The starting design is a nanobody of 118 residues that sits against a ubiquitin-like domain-containing protein from Triticum, using all three CDR loops and part of its framework.

Target sequence: MDVTFEAKNGSFTLEVWYFATVKQMKEMIHKRYRHLPVKAQRLFFNGKELDDDRNTEHYGIIQGSSIRLELLASLTMLPL

Starting nanobody: QVQLQESGGGLVQAGGSLRLSCAASGTFFSILVSGWYRQAPGKERELVAGITNGGITKYADSVKSRFTISRDNAKNTVYLQMNSLKPEDTAVYYCAAVILGPGLSTYWGQGTQVTVSS

The predicted pose of the binder on its target:
């Protein structure tokens, strides 16, 4: 199913598995954006932060759902 | 395309103050971290101050307590307030930002000259 991830200034869509866990969705984001490790990702749906161990069914995430993505940036990301 | 544009540089007497601005423009998803760098003639470029999207900051020891980095998320702009300027602060100052768009990339401004006269 297609899920839209909304960042601060824009959004992107990924095809996620039915019943994917939140951790699996973060892993799919990491695979697309190799510099965004799972630990740096926070996902929110309907105003709630999503628990890594729960799945899309638990939160009622369906085809075309929008998930808010927040990123925990580190100062070590800055170039030398 | 994302572009960073610095402004606010110039000539100032020692003990004076300047405020640098770095505005991001174009299409992107999120600015993750921003930094101010400087390069004086004959020296390597150095990080002066950095700030994360969560507001965590760091400073070079040589500018600590005199310089303050801040950001305005609504304007996609990062600032460097430089107080108690010294001739040793004379350099070209560069803005850099790590920005998420279709990929994750580091962008650099063209630089702004800061000259501190004694």
């Amino acid at each position: 199913m297609d899920v839209t991830f909304e960042a601060k200034n824009g959004s992107f869509t990924l095809e996620v598995w039915y019943f994917a866990t939140v951790k699996q969705m973060k892993e799919m984001i990491h695979k697309r954006y190799r510099h965004l490790p799972v630990k740096a990702q926070r996902l929110f749906f309907n105003g709630k932060e999503l628990d890594d161990d729960r799945n899309t069914e638990h939160y009622g995430i369906i085809q075309g759902s929008s998930i808010r993505l927040e990123l925990l940036a580190s100062l070590t990301m800055l170039p030398l | 395309q994302v572009q960073l544009q610095e402004s606010g540089g110039g000539l100032v007497q020692a003990g004076g103050s300047l405020r640098l601005s770095c505005a991001a423009s174009g299409t992107f998803f999120s600015i993750l971290v921003s930094g101010w760098y400087r390069q004086a003639p004959g020296k390597e470029r150095e990080l002066v101050a950095g700030i994360t999207n969560g507001g965590i900051t760091k400073y070079a020891d040589s500018v600590k307590s005199r310089f303050t980095i801040s950001r305005d998320n609504a304007k996609n702009t990062v600032y460097l307030q430089m107080n108690s300027l010294k001739p040793e602060d004379t350099a070209v100052y560069y803005c850099a930002a790590v920005i998420l768009g279709p990929g994750l990339s580091t962008y650099w401004g063209q630089g702004t000259q800061v000259t501190v006269s004694s």

Every structure and binding outcome here comes from computation rather than experiment. Residues are numbered sequentially along each chain, not by an antibody scheme.

In CDR1, binder F29 makes backbone hydrogen bonds with target K8, N9 and G10 and rests against target G10, S11, F12 and Y33. Binder L32 and V33 cover the target's hydrophobic L71, L75, M77 and L78. CDR2 lies along target A73 to L75, CDR3 reaches target R32, Y33, H35 and L36, and framework residues Y37 and W108 meet target P79. Each design below is made from the best so far, called the incumbent.

## Design 1

With S to T at position 34, G to I at position 35 and P to A at position 102, is the nanobody predicted to bind less or more avidly than the incumbent?

Result: Less avidly, in the prediction. Binder S34 and G35 originally graze target L78, and the binder's P102 backbone hydrogen-bonds to target R32. The variant cannot be placed reliably, so its contacts offer no explanation.

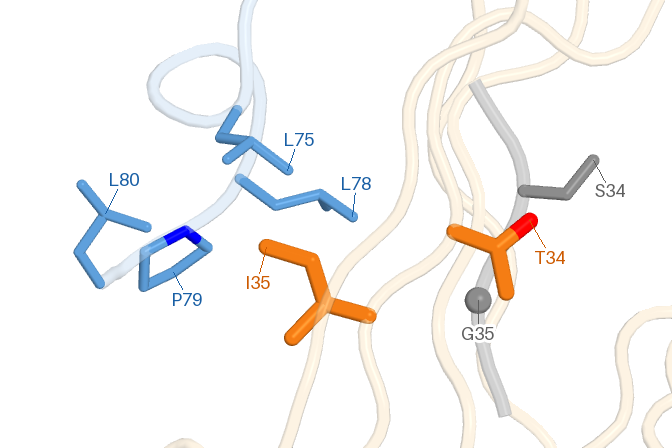
G to I at position 35 and S to T at position 34 near target L78 and P79, with old side chains gray, new ones orange and target residues blue. Each close-up shows one of several predicted models, with close polar atoms joined by dashes; the text counts only contacts that most of the models share.

## Design 2

Do F to E at position 29, L to Y at position 32 and I to R at position 56 bring stronger predicted binding?

Result: No, predicted binding weakens. In the incumbent, binder F29 lies against target F12 and Y33, binder L32 against target L71 and M77, and binder I56 just reaches target L75. More polar side chains may suit these surfaces poorly, but no dependable pose emerges.

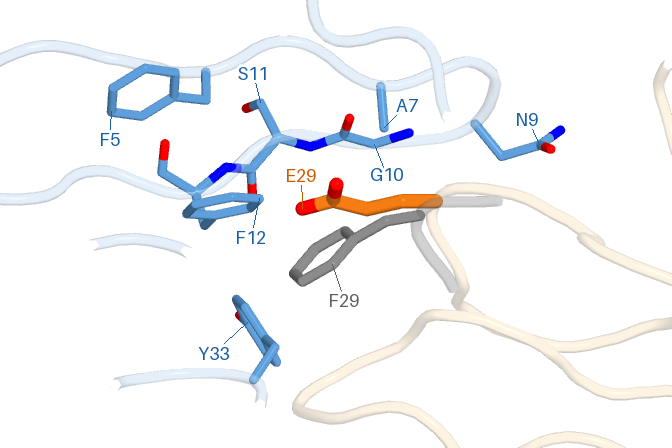
F to E at position 29, overlaid on the earlier pose near target F12 and Y33.

## Design 3

Is F to N at position 28 enhancing, neutral or detrimental for computed affinity?

Result: Detrimental, as computed. Binder F28 leans on target N9. The new arrangement is uncertain, but the smaller, polar asparagine probably cannot replace the ring's broad surface.

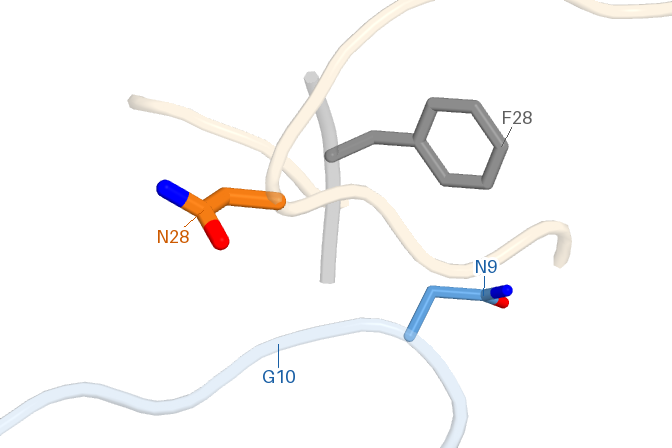
F to N at position 28, overlaid on the earlier pose beside target N9 and G10.

## Design 4

Do F to L at position 29, G to T at position 35 and G to S at position 101 compromise modelled recognition of the target?

Result: Yes, modelled recognition suffers greatly. The binder gives up its ring beside target F12 and two glycines that skim target L78 and Y33. With no trustworthy pose, the cause stays open.

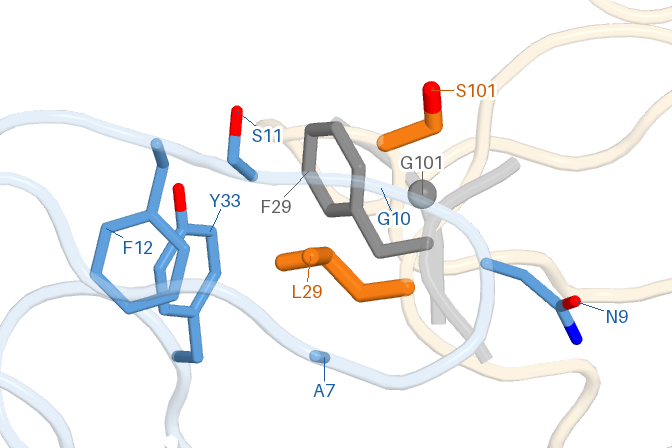
F to L at position 29 and G to S at position 101, with target F12 and Y33.

## Design 5

With only G to T at position 35, would you expect less or more avid binding?

Result: Less avid binding is predicted, and the placement is uncertain. Binder G35 lies at the edge of target L78. Since isoleucine here also belongs to a losing design, there may be little room for a branched side chain.

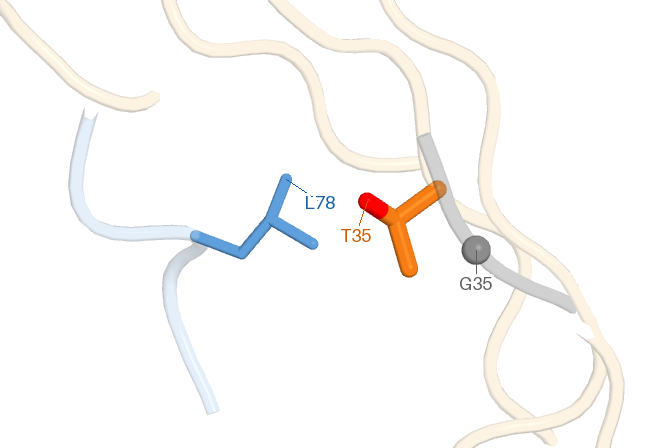
G to T at position 35 beside target L78.

## Design 6

Do F to Y at position 29 and V to Y at position 33 strengthen predicted binding?

Result: No, it is predicted to weaken. Binder V33 nestles among target L75, M77 and L78, where tyrosine may be too large. The added hydroxyl at binder position 29 could also interfere, and no reliable structure separates these possibilities.

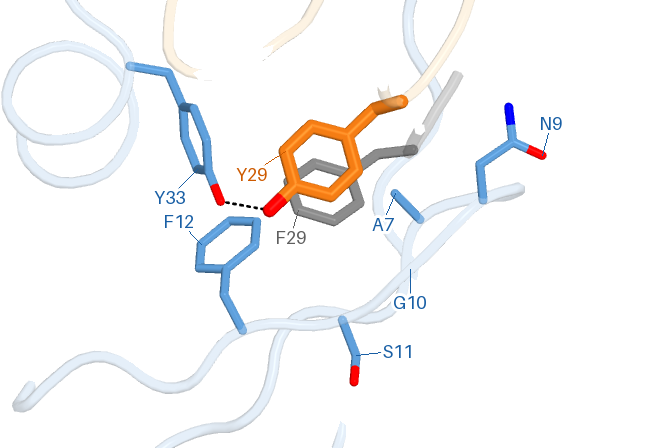
F to Y at position 29 near target G10, F12 and Y33.

## Design 7

How would you classify N to F at position 53, L to N at position 100 and L to F at position 104: enhancing, neutral or detrimental?

Result: Detrimental to predicted affinity. Beforehand, binder N53 hydrogen-bonds to the target's L71 backbone, binder L100 meets target Y33 and L36, and binder L104 meets target H35. Losing hydrophobic contact at position 100 is one plausible cost, though the variant's position is unresolved.

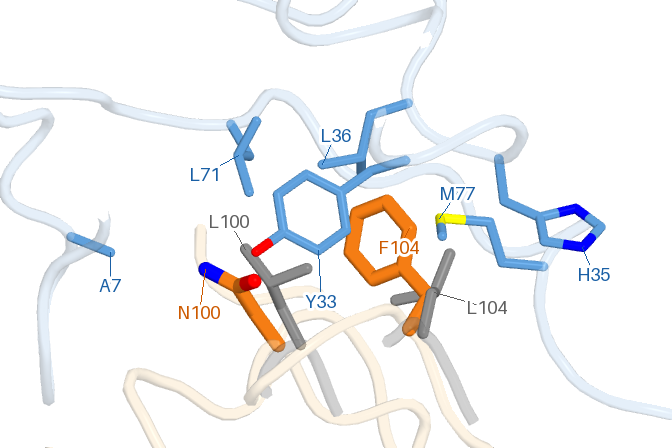
L to N at position 100 and L to F at position 104, overlaid on the earlier pose near target Y33, H35 and L36.

## Design 8

Do S to F at position 34, V to I at position 98 and L to Y at position 104 compromise recognition?

Result: Yes, computed recognition declines. All three binder side chains grow, at sites facing target L78, M77 and H35 respectively. Crowding is possible, but there is no convincing pose to confirm it.

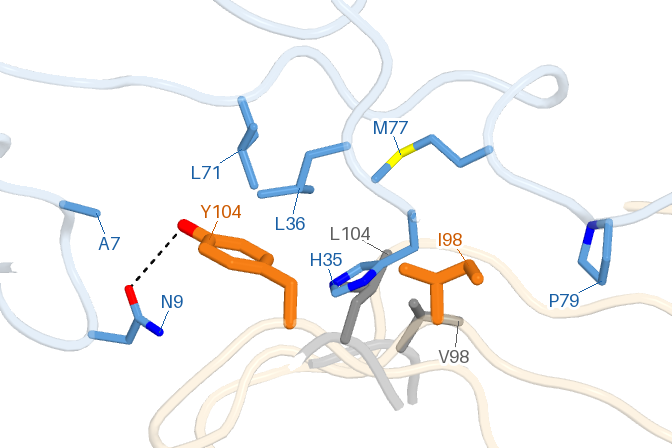
L to Y at position 104 and V to I at position 98, with target H35 and M77.

## Design 9

Given T to I at position 52, L to F at position 104 and S to R at position 105, is predicted binding less or more avid?

Result: Far more avid, by prediction, and all three changes carry forward in a new incumbent. Binder I52 keeps threonine's contacts with target A73, S74 and L75 while offering a more hydrophobic surface. Binder F104 retains target H35 and also reaches L36. Binder R105, like the serine before it, has no lasting contact, and binder N53 loses its hydrogen bond to target L71.

Better nonpolar packing may outweigh that loss, but no change is isolated. Phenylalanine at position 104 also appears in design 7, a reminder that a losing combination need not condemn each member.

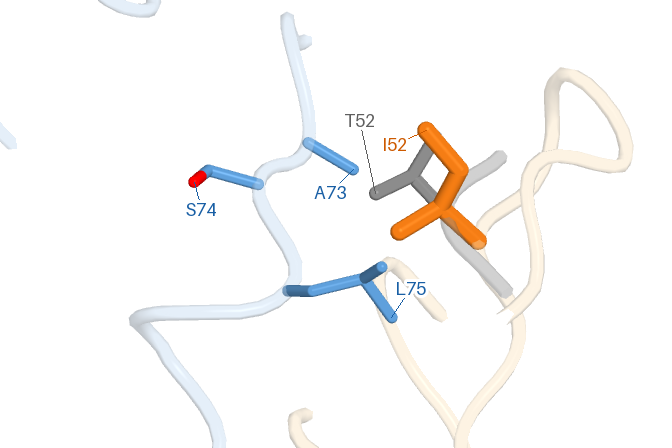
T to I at position 52 against target A73, S74 and L75.

## Design 10

Does G to V at position 54 bring stronger predicted binding than the incumbent's?

Result: No, predicted binding is about level, so glycine stays. Neither residue holds a contact with the target. Elsewhere, binder I56 settles against target L75, binder V33 leaves target M77, and binder R71 approaches the likewise positive target K8. These shifts may cancel.

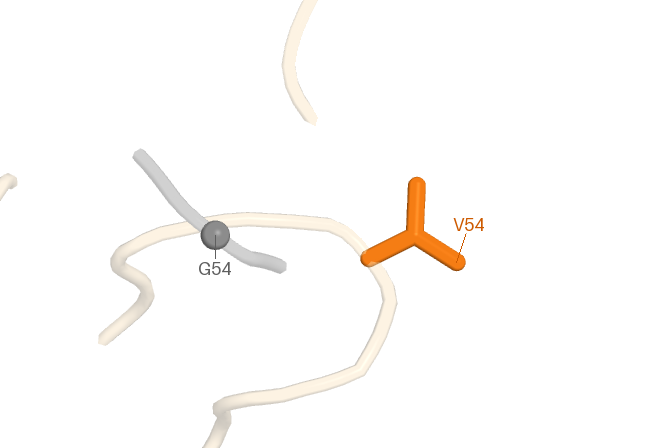
G to V at position 54, with the old binder overlaid on the new pose and no target residue close enough to draw.

## Design 11

Are F to L at position 29, L to F at position 32 and N to D at position 53 together enhancing, neutral or detrimental?

Result: Strongly detrimental to modelled affinity. Binder L29 touches target Y33 but loses the backbone hydrogen bond to target G10. Binder F32 spreads onto target L36, L72 and A73, and binder D53 forms a salt bridge with target K8. Disturbed backbone pairing may cost more than the added contacts return.

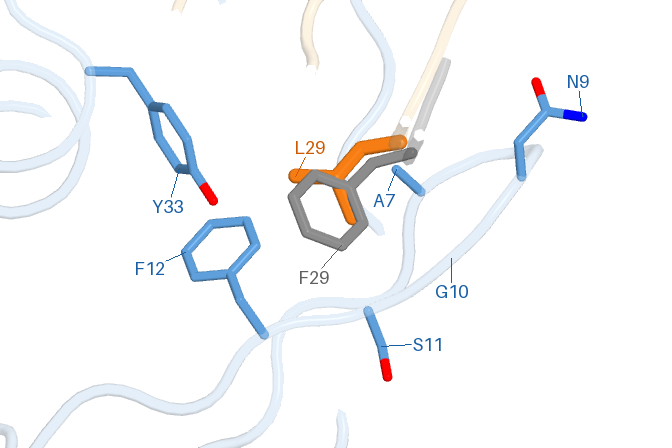
F to L at position 29 beside target N9, G10 and F12.

## Design 12

Do S to E at position 34 and G to E at position 103 compromise recognition?

Result: No, predicted recognition improves, and both changes join the incumbent. Binder E34 only brushes target L78, and binder E103 target Y33, just as their predecessors do. Binder N53 now rests against target K8, but the contacts do not clearly explain the gain.

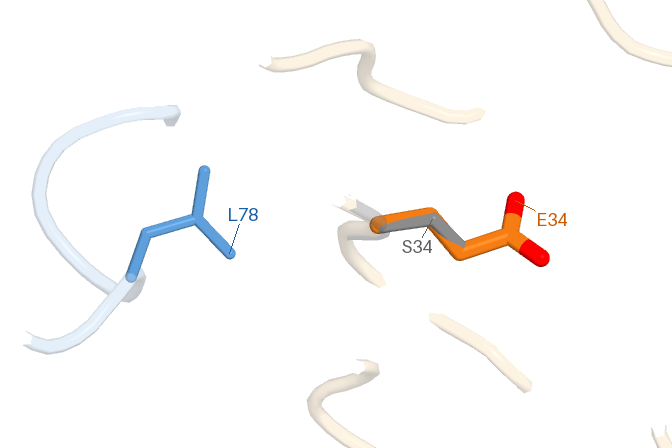
S to E at position 34 near target L78.

## Design 13

On this incumbent, does G to V at position 54 make predicted binding less or more avid?

Result: More avid, as modelled, so valine is kept. Binder position 54 still has no persistent target contact, while framework R45 gains one with target L80. Valine might act indirectly by restricting the loop. Its neutral showing in design 10 suggests that the effect depends on the surrounding sequence.

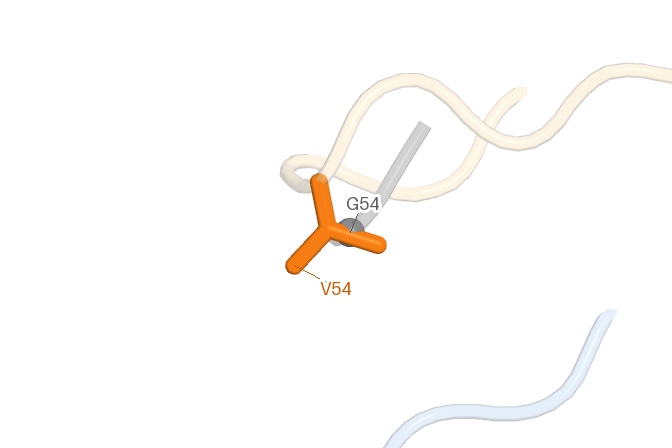
G to V at position 54, with no target residue near enough to draw.

## Design 14

Do I to L at position 31 and L to G at position 100 yield stronger computed binding?

Result: No, computed binding weakens sharply, with no settled pose. The incumbent's I31 backbone hydrogen-bonds to target N9, and its L100 sits among target Y33, L36 and L71. Glycine would leave that hydrophobic patch uncovered and loosen CDR3, though either change may contribute.

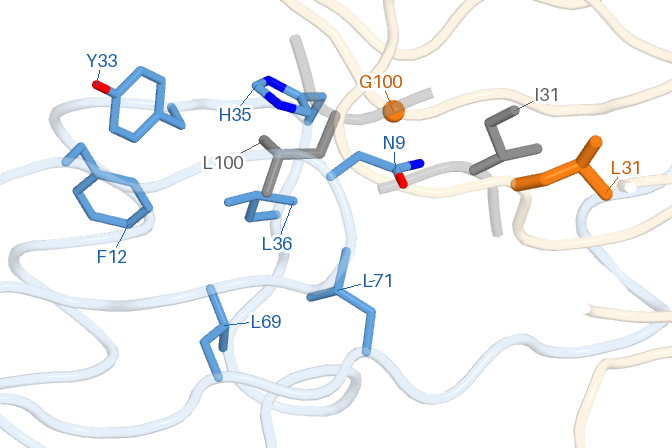
L to G at position 100 and I to L at position 31, with target N9, Y33, L36 and L71.

## Design 15

Would you call I to Y at position 31 with L to W at position 100 enhancing, neutral or detrimental?

Result: Highly detrimental to predicted affinity. Binder W100 extends to target A7, F12 and L69, and binder F104 gains a backbone hydrogen bond with target R34. However, binder position 31 loses its hydrogen bond to target N9, binder F28 leaves that same residue, and binder F29 loses its backbone bonds to target K8 and G10. The larger rings may pry CDR1 out of place.

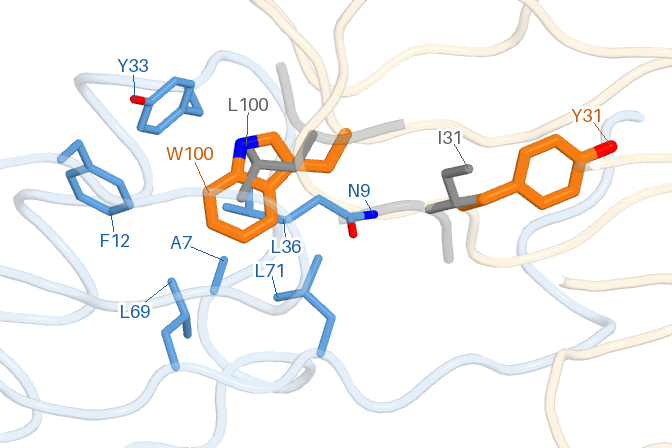
L to W at position 100 and I to Y at position 31, with target N9, F12, Y33 and L69.

## Design 16

Does P to F at position 102 compromise recognition?

Result: No, predicted recognition is essentially unaffected, and the incumbent keeps proline. Either residue hydrogen-bonds to target R32 through its backbone, which may explain the tolerance. Binder G101 and F104 gain contacts with target Y33, while binder L32 loses target A73.

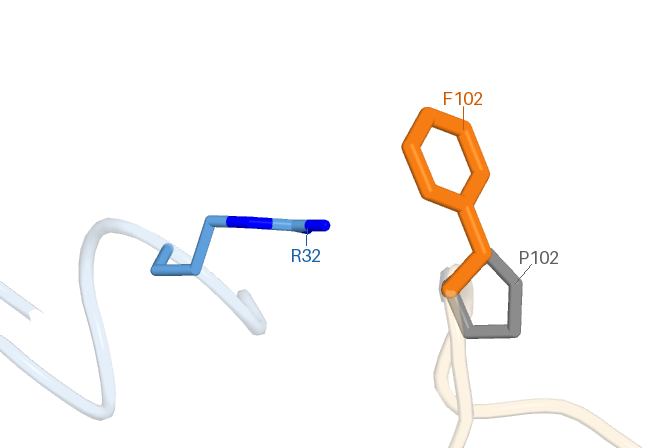
P to F at position 102 beside target R32.

## Design 17

With F to I at position 29, S to T at position 30 and K to T at position 58, should we expect less or more avid binding?

Result: Less avid binding is computed. Binder T30 gains a firmer contact with target A7, and binder T58 still meets target L75. Binder I29, though, loses target S11 and the backbone bond to target K8, while binder I31 loses its bond to target N9. Some contact with target L75 and L80 also goes. Weakened CDR1 pairing is again a plausible cause.

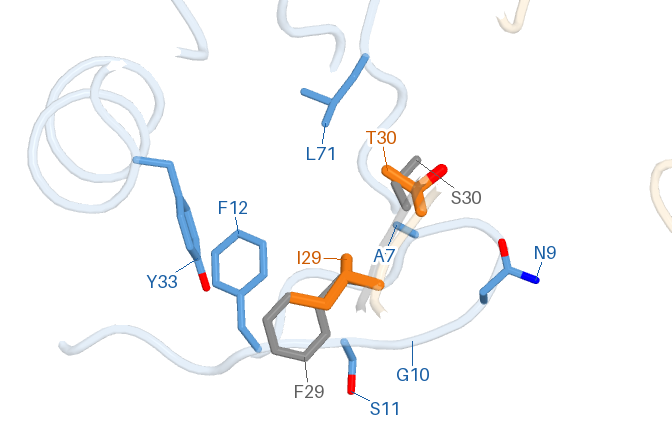
F to I at position 29 and S to T at position 30, with target A7, N9, S11 and F12.

## Design 18

Do I to F at position 52 and L to I at position 100 strengthen modelled binding?

Result: No, modelled binding is much weaker, and the variant has no dependable placement. A ring may be too bulky where binder I52 meets target A73 to L75. Alternatively, isoleucine, which branches nearer the backbone, may fit target Y33, L36 and L71 less well than leucine.

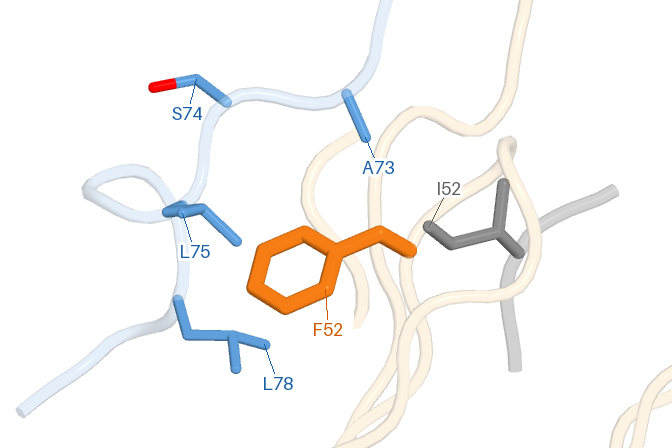
I to F at position 52 near target A73, S74 and L75.

## Design 19

Is L to Y at position 32 enhancing, neutral or detrimental?

Result: Severely detrimental to predicted affinity. Binder Y32 keeps target L71, A73 and M77, adds target A40 and L72, and hydrogen-bonds to the latter's backbone. Yet binder I31 loses its bond to target N9, and framework Y37 and R45 both lose target L80. The ring probably shifts the wider interface, a reading consistent with the aromatic replacements here in designs 2 and 11.

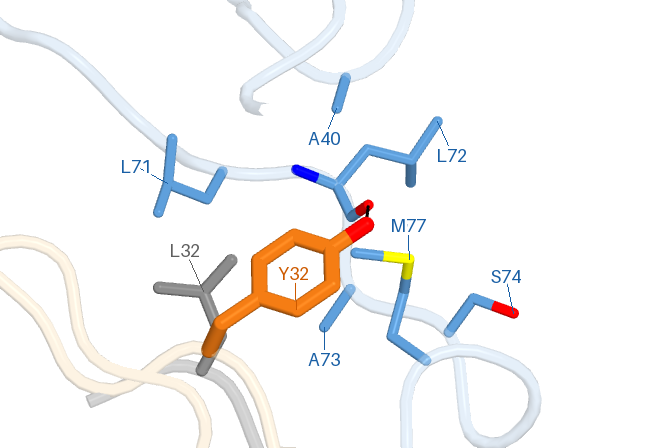
L to Y at position 32 among target A40, L71, L72 and M77.

## What this target wants

The overall best is design 13, predicted to bind far better than the start and modelled with a confident interface. Its new residues are E34, I52, V54, E103, F104 and R105.

Final nanobody: QVQLQESGGGLVQAGGSLRLSCAASGTFFSILVEGWYRQAPGKERELVAGIINVGITKYADSVKSRFTISRDNAKNTVYLQMNSLKPEDTAVYYCAAVILGPEFRTYWGQGTQVTVSS

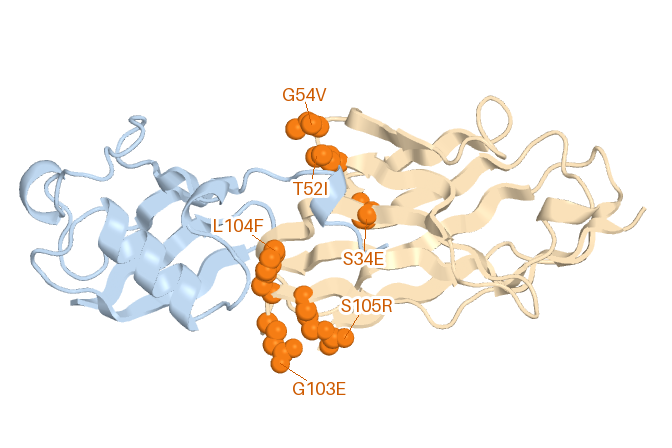
The final complex, with the target pale blue, the binder pale orange and side chains that differ from the start as orange spheres.

The predictions favor a CDR1 whose backbone pairs with target K8 to G10 through binder F29 and I31, with F28 alongside. Every design replacing F29 fares worse, although each carries other changes too.

They also favor moderately sized hydrophobic side chains on the target's nonpolar surfaces: binder L32 on target L71 and M77, binder V33 on target L75 and L78, and binder L100 on target Y33, L36 and L71. Binder I52 against target A73 to L75 and binder F104 against target H35 and L36 belong to the largest gain, shared with R105. Framework Y37, R45, L47 and W108 hold the target's tail from L78 to L80. The binder's two new glutamates and V54 are favored without a clear contact explanation.

The predictions argue against aromatic rings at binder position 32, branched side chains at 35 and asparagine at 28, and, less directly, against replacing L100. Above all, they favor preserving CDR1's backbone hydrogen bonds over collecting extra contacts with larger side chains.